Biochemist: Which surface of the target does this nanobody cover?

Structural biologist: A largely helical face of an EF-hand domain-containing protein from Osteoglossocephalai, with a methionine-rich patch beside charged residues. Structures and outcomes here are computed, not measured, with each effect resting on a model's assessment of the interface.

Biochemist: The target sequence is: MPSNQNIQGGKAFGLLKDQQREKLEEINKEYLEDQKYSDEEDLAEKLDSFKNKYAEFDLNDQGEIDMMGLKRMMEKLGVPKTHLEMKKMISEVTGGSSDTINYRDFVKMMLGKRSAVLKLVMMFEDKANGASCKPDGPPPKRDIASLP

The starting nanobody, numbered sequentially rather than by an antibody scheme, is: EVQLVESGGGLVQPGGSLRLSCAASGRTSILNYMAWFRQAPGQEREFVAGIILNVGITLYADSVRGRFTNSRDNSKNTLYLQMNSLRAEDTAVYYCAAALFVFAGLIPHPGAMDYWGQGTLVTVSS

A model of the two together, with the target as the first chain:
């Protein structure tokens, strides 16, 4: 018969997961009450989607995405990355200040989309060897500038 | 709860043109990225073209650059792929896909997409 440790470990893991989700919901509530984000279109729906997306990663004991959690997600998606590539991905989101992605960093990236989108643009535009001096098409910048 | 529906596929001769459409409905405001992928028989899905929705920047696979144009309706609910100078190797099922977000290193990978359409067949044959 299975050991008592396996049964007890399963319950402790489930409680940790519940606590992590509750913390994410508390953080979402803070964003919904923050006047800085009052002009974000469909903020409640966006935040719910960000919470669910973030929770698809294997979070560490602190409720954050670390190198192992990122590695497992890349393998699940069928796009394994080297350690160096994943370190760059974490740095892209955190600005280089942390080895883990916390939920607030994740929300900032998702609402602003600046760090990931800008790096993507730079990756593809570098091939064109051109100055990207065509700002006529973008929507008004005030919403992007008002995001954290 | 985002739904993507492609249309515009068909049979066309080499050198011809087609315009594909992808109508998005549901909770589309949560999307950051939309793209076209294609899958030829016996092959995996490959990236064709993408658009970063908030800034309107379009991206292309090298194999289609200069021949295909990705654009969208100002209402931002419909994505178009204008395909010109079609070749036999462009024969595939074309899929519309969308994502809440995408890391820069994952943009060409189908595994990074959150939503998929059903596909529309394009056949280039004389």
């Amino acid at each position: 018969m299975p050991s008592n440790q396996n049964i007890q470990g399963g319950k402790a893991f489930g409680l940790l997961k519940d606590q992590q989700r509750e913390k994410l919901e508390e953080i979402n509530k803070e964003y919904l009450e923050d006047q800085k984000y009052s002009d974000e279109e469909d903020l409640a729906e966006k935040l719910d989607s960000f919470k669910n997306k973030y929770a698809e990663f294997d979070l560490n004991d602190q409720g954050e995405i670390d190198m192992m959690g990122l590695k497992r997600m890349m393998e699940k998606l069928g796009v394994p990355k080297t350690h160096l590539e994943m370190k760059k991905m974490i740095s892209e989101v955190t600005g280089g200040s942390s080895d883990t992605i916390n939920y607030r960093d994740f929300v900032k990236m998702m609402l602003g989309k600046r760090s990931a989108v800008l790096k993507l643009v730079m990756m593809f535009e570098d091939k064109a060897n051109g100055a990207s001096c065509k700002p006529d098409g973008p929507p008004p910048k005030r919403d992007i500038a008002s995001l954290p | 709860e985002v739904q993507l529906v492609e249309s515009g596929g068909g049979l066309v001769q080499p050198g011809g043109s087609l315009r594909l459409s992808c109508a998005a409905s549901g909770r589309t405001s949560i999307l950051n990225y939309m793209a076209w992928f294609r899958q030829a028989p016996g092959q995996e899905r490959e990236f064709v073209a993408g658009i970063i929705l908030n800034v309107g920047i379009t991206l292309y696979a090298d194999s289609v650059r200069g021949r295909f144009t990705n654009s969208r309706d100002n209402s931002k609910n419909t994505l178009y792929l204008q395909m010109n100078s079609l070749r036999a190797e462009d024969t595939a099922v074309y899929y519309c896909a969308a994502a809440l977000f995408v890391f820069a290193g994952l943009i060409p990978h189908p595994g990074a997409m959150d939503y998929w359409g059903q596909g529309t067949l394009v056949t280039v044959s004389s």

What are N32F, L100D and G105L likely to do to binding?

Structural biologist: Likely enhance it greatly, so this becomes the working design. In CDR1, Phe32 reaches the target's Met110, where asparagine had no steady contact. In CDR3, position 100 moves from the target's Ser49 to Lys53, and Leu105 trades glycine's backbone hydrogen bond to Lys81 for packing against Glu85 and Met89. Covering methionines plausibly helps, but the pose shifts and no substitution is isolated.

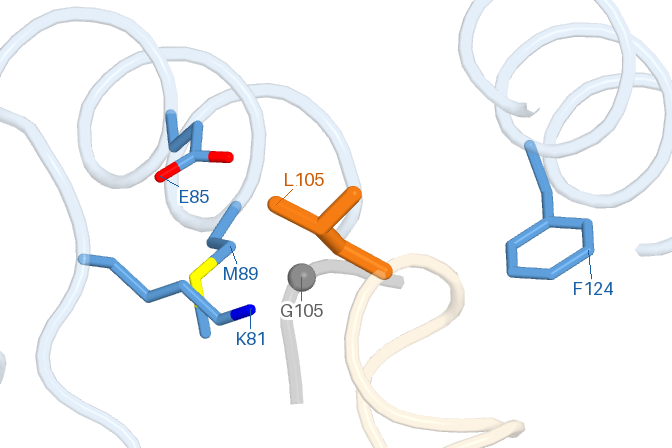
G105L near the target's Lys81, Glu85, Met89 and Phe124, with the old side chain gray, the new one orange and target residues blue. Throughout, dashed lines are the polar contacts of just the one model drawn; the text follows the consensus of the predictions, so the two can differ.

Biochemist: How do R27Y, I52L and G56S affect affinity?

Structural biologist: Predicted affinity falls sharply. Arg27 in CDR1 forms salt bridges with the target's Glu45 and Asp48, while tyrosine only rests against Glu45. In CDR2, position 52 moves from the target's Val117 to Val121, and position 56 makes no steady contact either way. Lost charge pairing is a plausible cause.

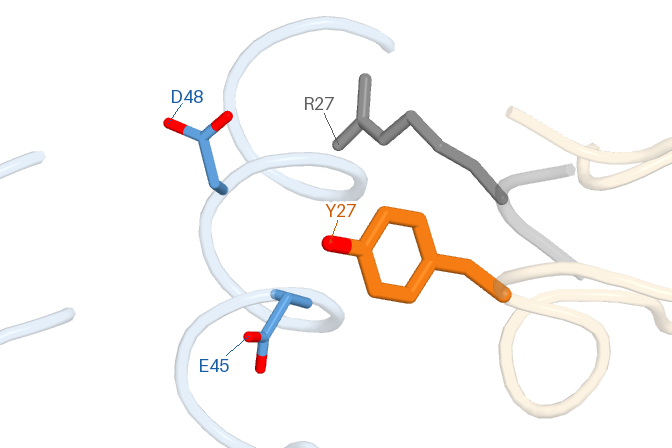
R27Y beside the target's Glu45 and Asp48.

Biochemist: How does R27Y with I107D compare with the working design?

Structural biologist: It probably underperforms by far, and no reliable pose emerges. Besides removing those salt bridges, it puts a charge in CDR3 where Ile107 lies against the target's Phe124.

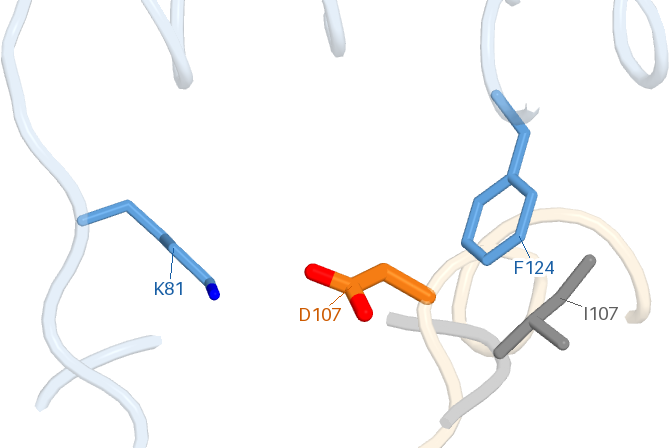
I107D laid onto the earlier pose, near the target's Lys81 and Phe124.

Biochemist: What should S29V and D100E do to binding?

Structural biologist: Likely enhance it, and both carry forward. Val29 gives up serine's hydrogen bond to the target's Glu45 but packs against Asp42, Glu45 and Lys46. Glu100 hydrogen-bonds to the target's Ser49, whereas aspartate lay against Lys53. Its extra reach may help, though the pose also shifts.

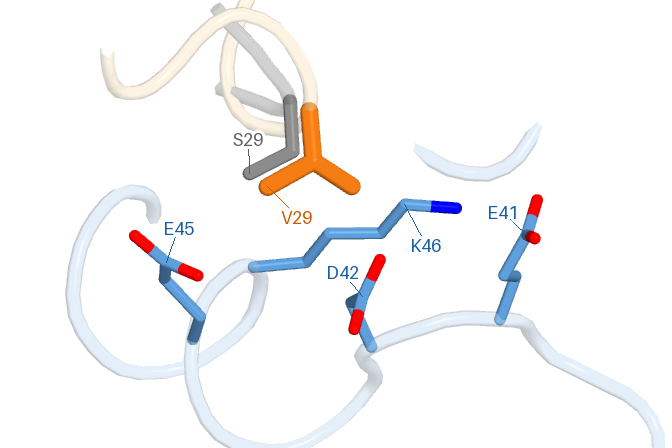
S29V among the target's Glu41, Asp42, Glu45 and Lys46.

Biochemist: What is the effect of L105F and L106S on affinity?

Structural biologist: A large predicted decrease, with no dependable pose. Leu105 sits against the target's Glu85 and Met89, and Leu106 against Met74 and Val79. A ring may crowd the first site, and serine would leave the second poorly covered.

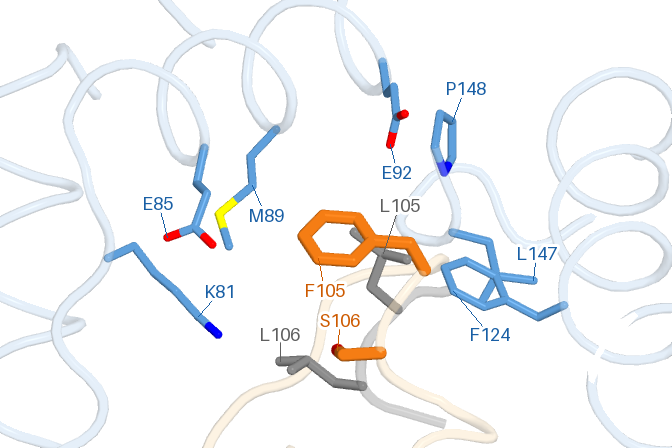
L105F and L106S with the target's Lys81, Glu85, Met89, Glu92, Phe124, Leu147 and Pro148.

Biochemist: How do L59F and D114P measure up?

Structural biologist: They probably do far worse, and the model cannot place the binder confidently. Leu59 in CDR2 has no steady contact here, but Asp114 in CDR3 pairs with the target's Lys53. Proline removes that charge and may distort the loop.

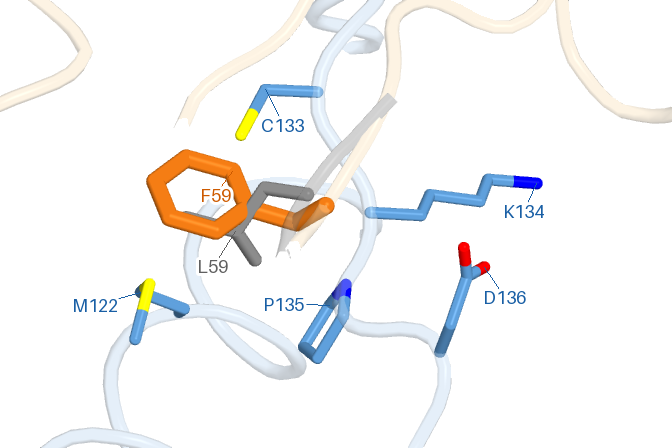
L59F laid onto the earlier pose, near the target's Met122, Cys133, Lys134, Pro135 and Asp136.

Biochemist: What are N54L, E100D and A104L likely to do?

Structural biologist: Likely diminish binding greatly. Asn54 in CDR2 grazes the target's Met110 and Gly112, Ala104 in CDR3 has no steady partner, and neither leucine finds one in the shifted pose. Asp100 loses the hydrogen bond to the target's Ser49, only brushing it and Lys53, while the binder's Val29 leaves the target's Lys46.

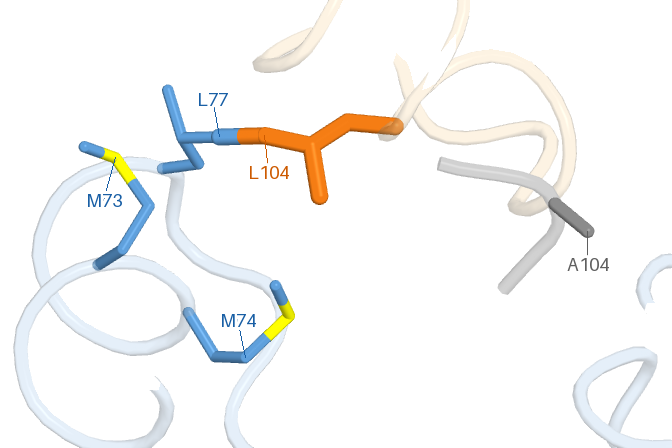
A104L with the old binder laid onto the new pose, near the target's Met73, Met74 and Leu77.

Biochemist: How does affinity respond to I30T and P108D?

Structural biologist: It is predicted to increase, giving a new working design. Thr30 in CDR1 meets the target's Ser49 as isoleucine did. In CDR3, Asp108 forms a salt bridge with the target's Lys127, where proline had no steady contact. That pairing may contribute, but the pose shifts too, bringing the binder's Leu59 and Arg65 onto the target's Ala128 and Asn129.

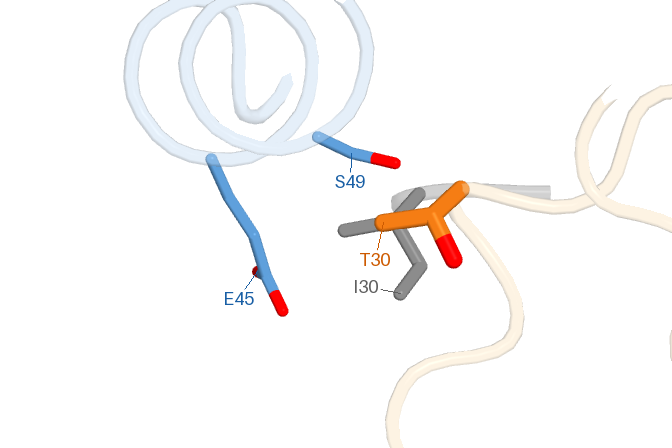
I30T beside the target's Glu45 and Ser49.

Biochemist: How do R27Y and E100D fare against that design?

Structural biologist: They probably underperform it. Tyr27 loses the salt bridge to the target's Glu45 and finds no steady replacement. Either acid at position 100 only skims the target's Ser49, Lys53 and Met110, so suspicion falls on losing arginine, although the pose also moves.

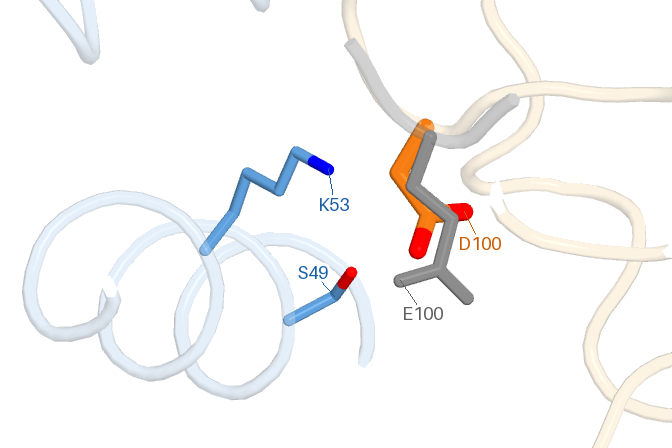
E100D beside the target's Ser49 and Lys53.

Biochemist: What might F101I and L106M do to binding?

Structural biologist: Likely diminish it severely, leaving no trustworthy pose. Phe101 in CDR3 nestles among the target's Lys53, Phe106, Met109 and Met110, a space isoleucine may underfill. Methionine keeps position 106 hydrophobic but changes the shape presented to the target's Met74 and Val79.

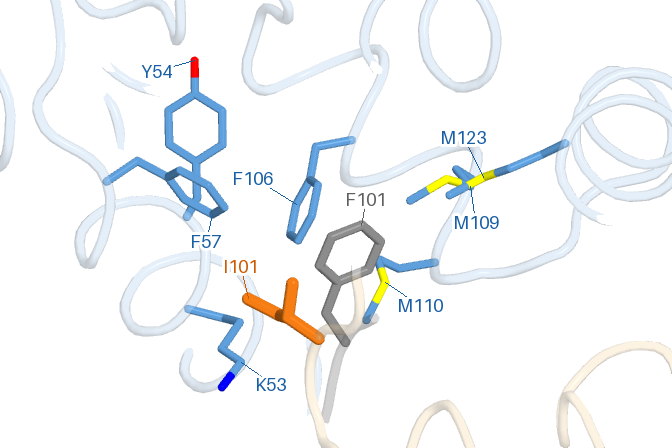
F101I laid onto the earlier pose, among the target's Lys53, Tyr54, Phe57, Phe106, Met109, Met110 and Met123.

Biochemist: What effect do F32M and F101W have on affinity?

Structural biologist: The predicted drop is large. Met32 loses phenylalanine's contacts with the target's Met110 and Phe124. Trp101 keeps the target's Phe106, Met109 and Met110 but not Lys53, and the pose shifts. Either ring change could be responsible.

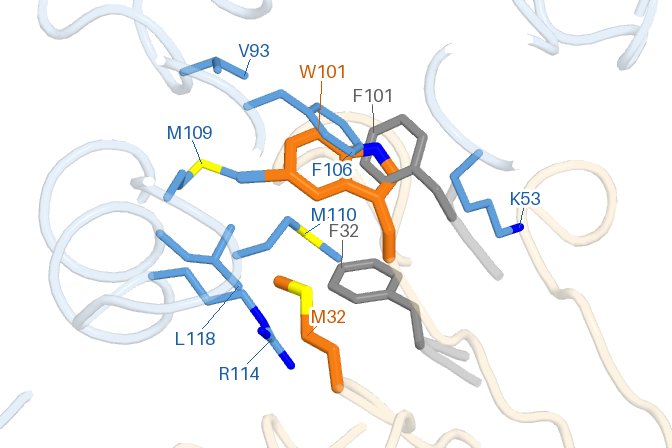
F101W and F32M with the target's Lys53, Val93, Phe106, Met109, Met110, Arg114 and Leu118.

Biochemist: And how does I52F with F101W compare?

Structural biologist: It probably falls far short. Position 52 leaves the target's Phe124 for Val117 and Val121, while Trp101 gains Phe57 but loses Met109. Both tryptophan variants shift the pose and lose contact with the target's Ala128 and Asn129, suggesting the larger ring fits awkwardly.

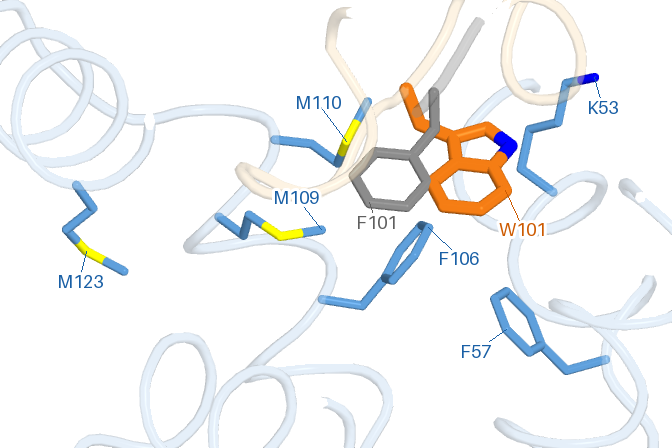
F101W among the target's Lys53, Phe57, Phe106, Met109, Met110 and Met123.

Biochemist: What would N54F and F101E do to binding?

Structural biologist: Likely weaken it greatly, with no credible pose. Phenylalanine cannot reproduce Asn54's hydrogen bonding to the backbone of the target's Met109 and Met110. Glu101 would put a charge in a mostly hydrophobic pocket, which is usually costly.

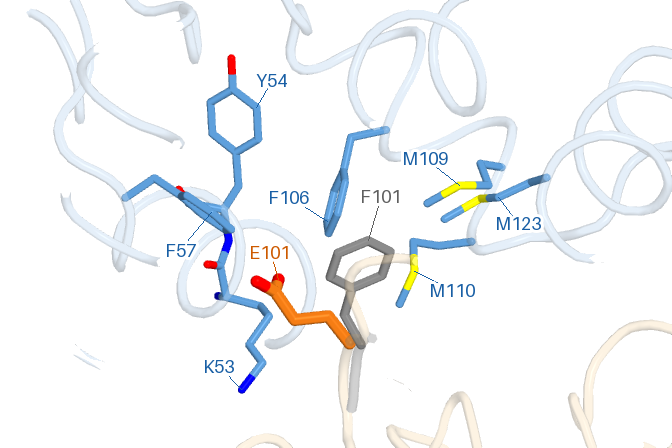
F101E laid onto the earlier pose, among the target's Lys53, Tyr54, Phe57, Phe106, Met109, Met110 and Met123.

Biochemist: How do N54D, V102D and L106R affect affinity?

Structural biologist: Expected affinity falls steeply, and the placement is again uncertain. All three add charge: position 54 by the target's Met109 and Met110 backbone, 102 where valine brushes Phe124, and 106 against Met74 and Val79. Stripping water from those charges may cost too much.

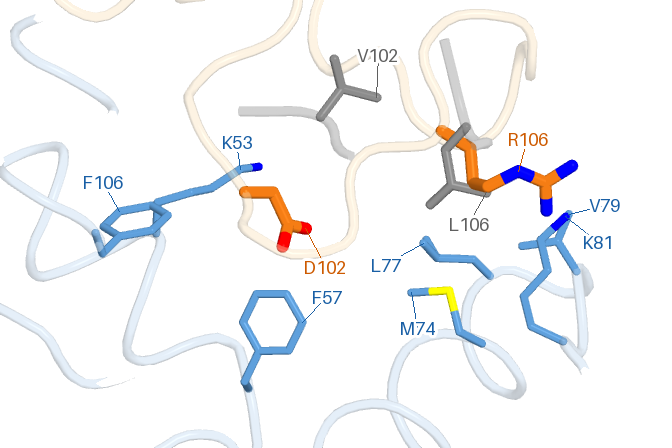
L106R and V102D laid onto the earlier pose, near the target's Lys53, Phe57, Met74, Leu77, Val79, Lys81 and Phe106.

Biochemist: How do V29S, N54L and A104L compare with the working design?

Structural biologist: They probably outperform it and are kept. Ser29 drops the target's Lys46 but regains the hydrogen bond to Glu45. Leu54 exchanges hydrogen bonding to the target's backbone for packing on Gly112. Where Ala104 touched only the target's Phe124, leucine adds Met123 and Glu92, including a backbone hydrogen bond to the latter. Both leucines appeared in an earlier step that fared poorly, so their value seems to depend on the surrounding sequence and pose.

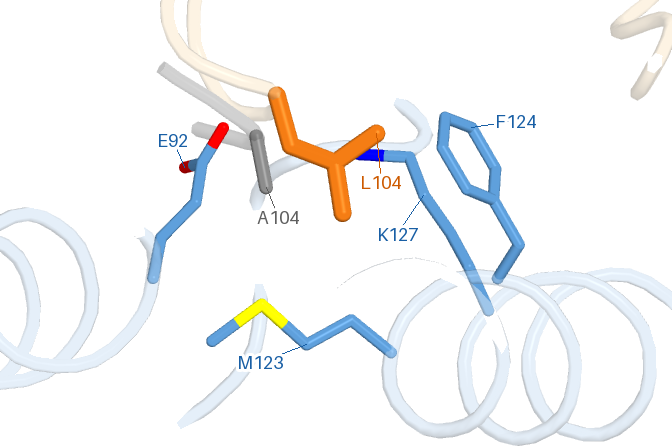
A104L among the target's Glu92, Met123, Phe124 and Lys127.

Biochemist: Which design is best overall?

Structural biologist: That one, with a confidently modelled interface and far better predicted binding than the start: EVQLVESGGGLVQPGGSLRLSCAASGRTSTLFYMAWFRQAPGQEREFVAGIILLVGITLYADSVRGRFTNSRDNSKNTLYLQMNSLRAEDTAVYYCAAAEFVFLLLIDHPGAMDYWGQGTLVTVSS

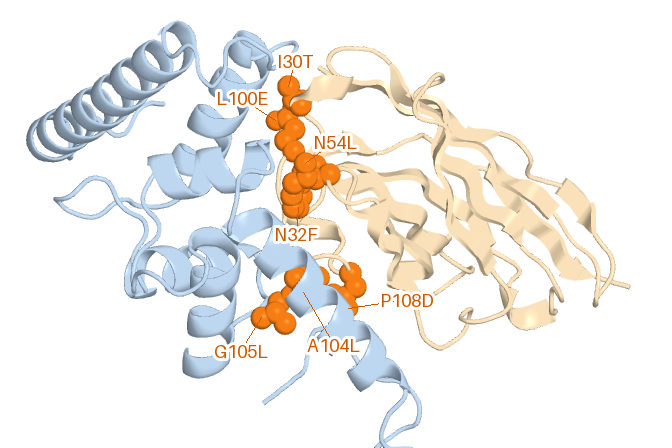
The whole final complex, target pale blue and binder pale orange, with side chains that differ from the start as orange spheres.

Biochemist: So what does this target want from a binder?

Structural biologist: The predictions favor a hydrophobic CDR3. Phe101 sits against the target's Phe106, Met109 and Met110, and the untested Phe103 against Phe57, Leu70, Met89 and Ile101. Leucines at 104 to 106 cover the target's Met123, Phe124, Met89 and Met74. Outside that loop, Phe32 covers the target's Met110, and aliphatic residues at 52, 57 and 59 meet Phe124.

Around this core they favor polar partners: Arg27 and Ser29 for the target's Glu45, Glu100 for Ser49 and Asp114 for Lys53. Asp108 arrives with a gain, though its salt bridge is not among the final design's main contacts.

They disfavor tyrosine at 27, resizing Phe101, replacing Leu106 and adding charge against hydrophobic surface. Since substitutions always come in groups, each preference remains an inference.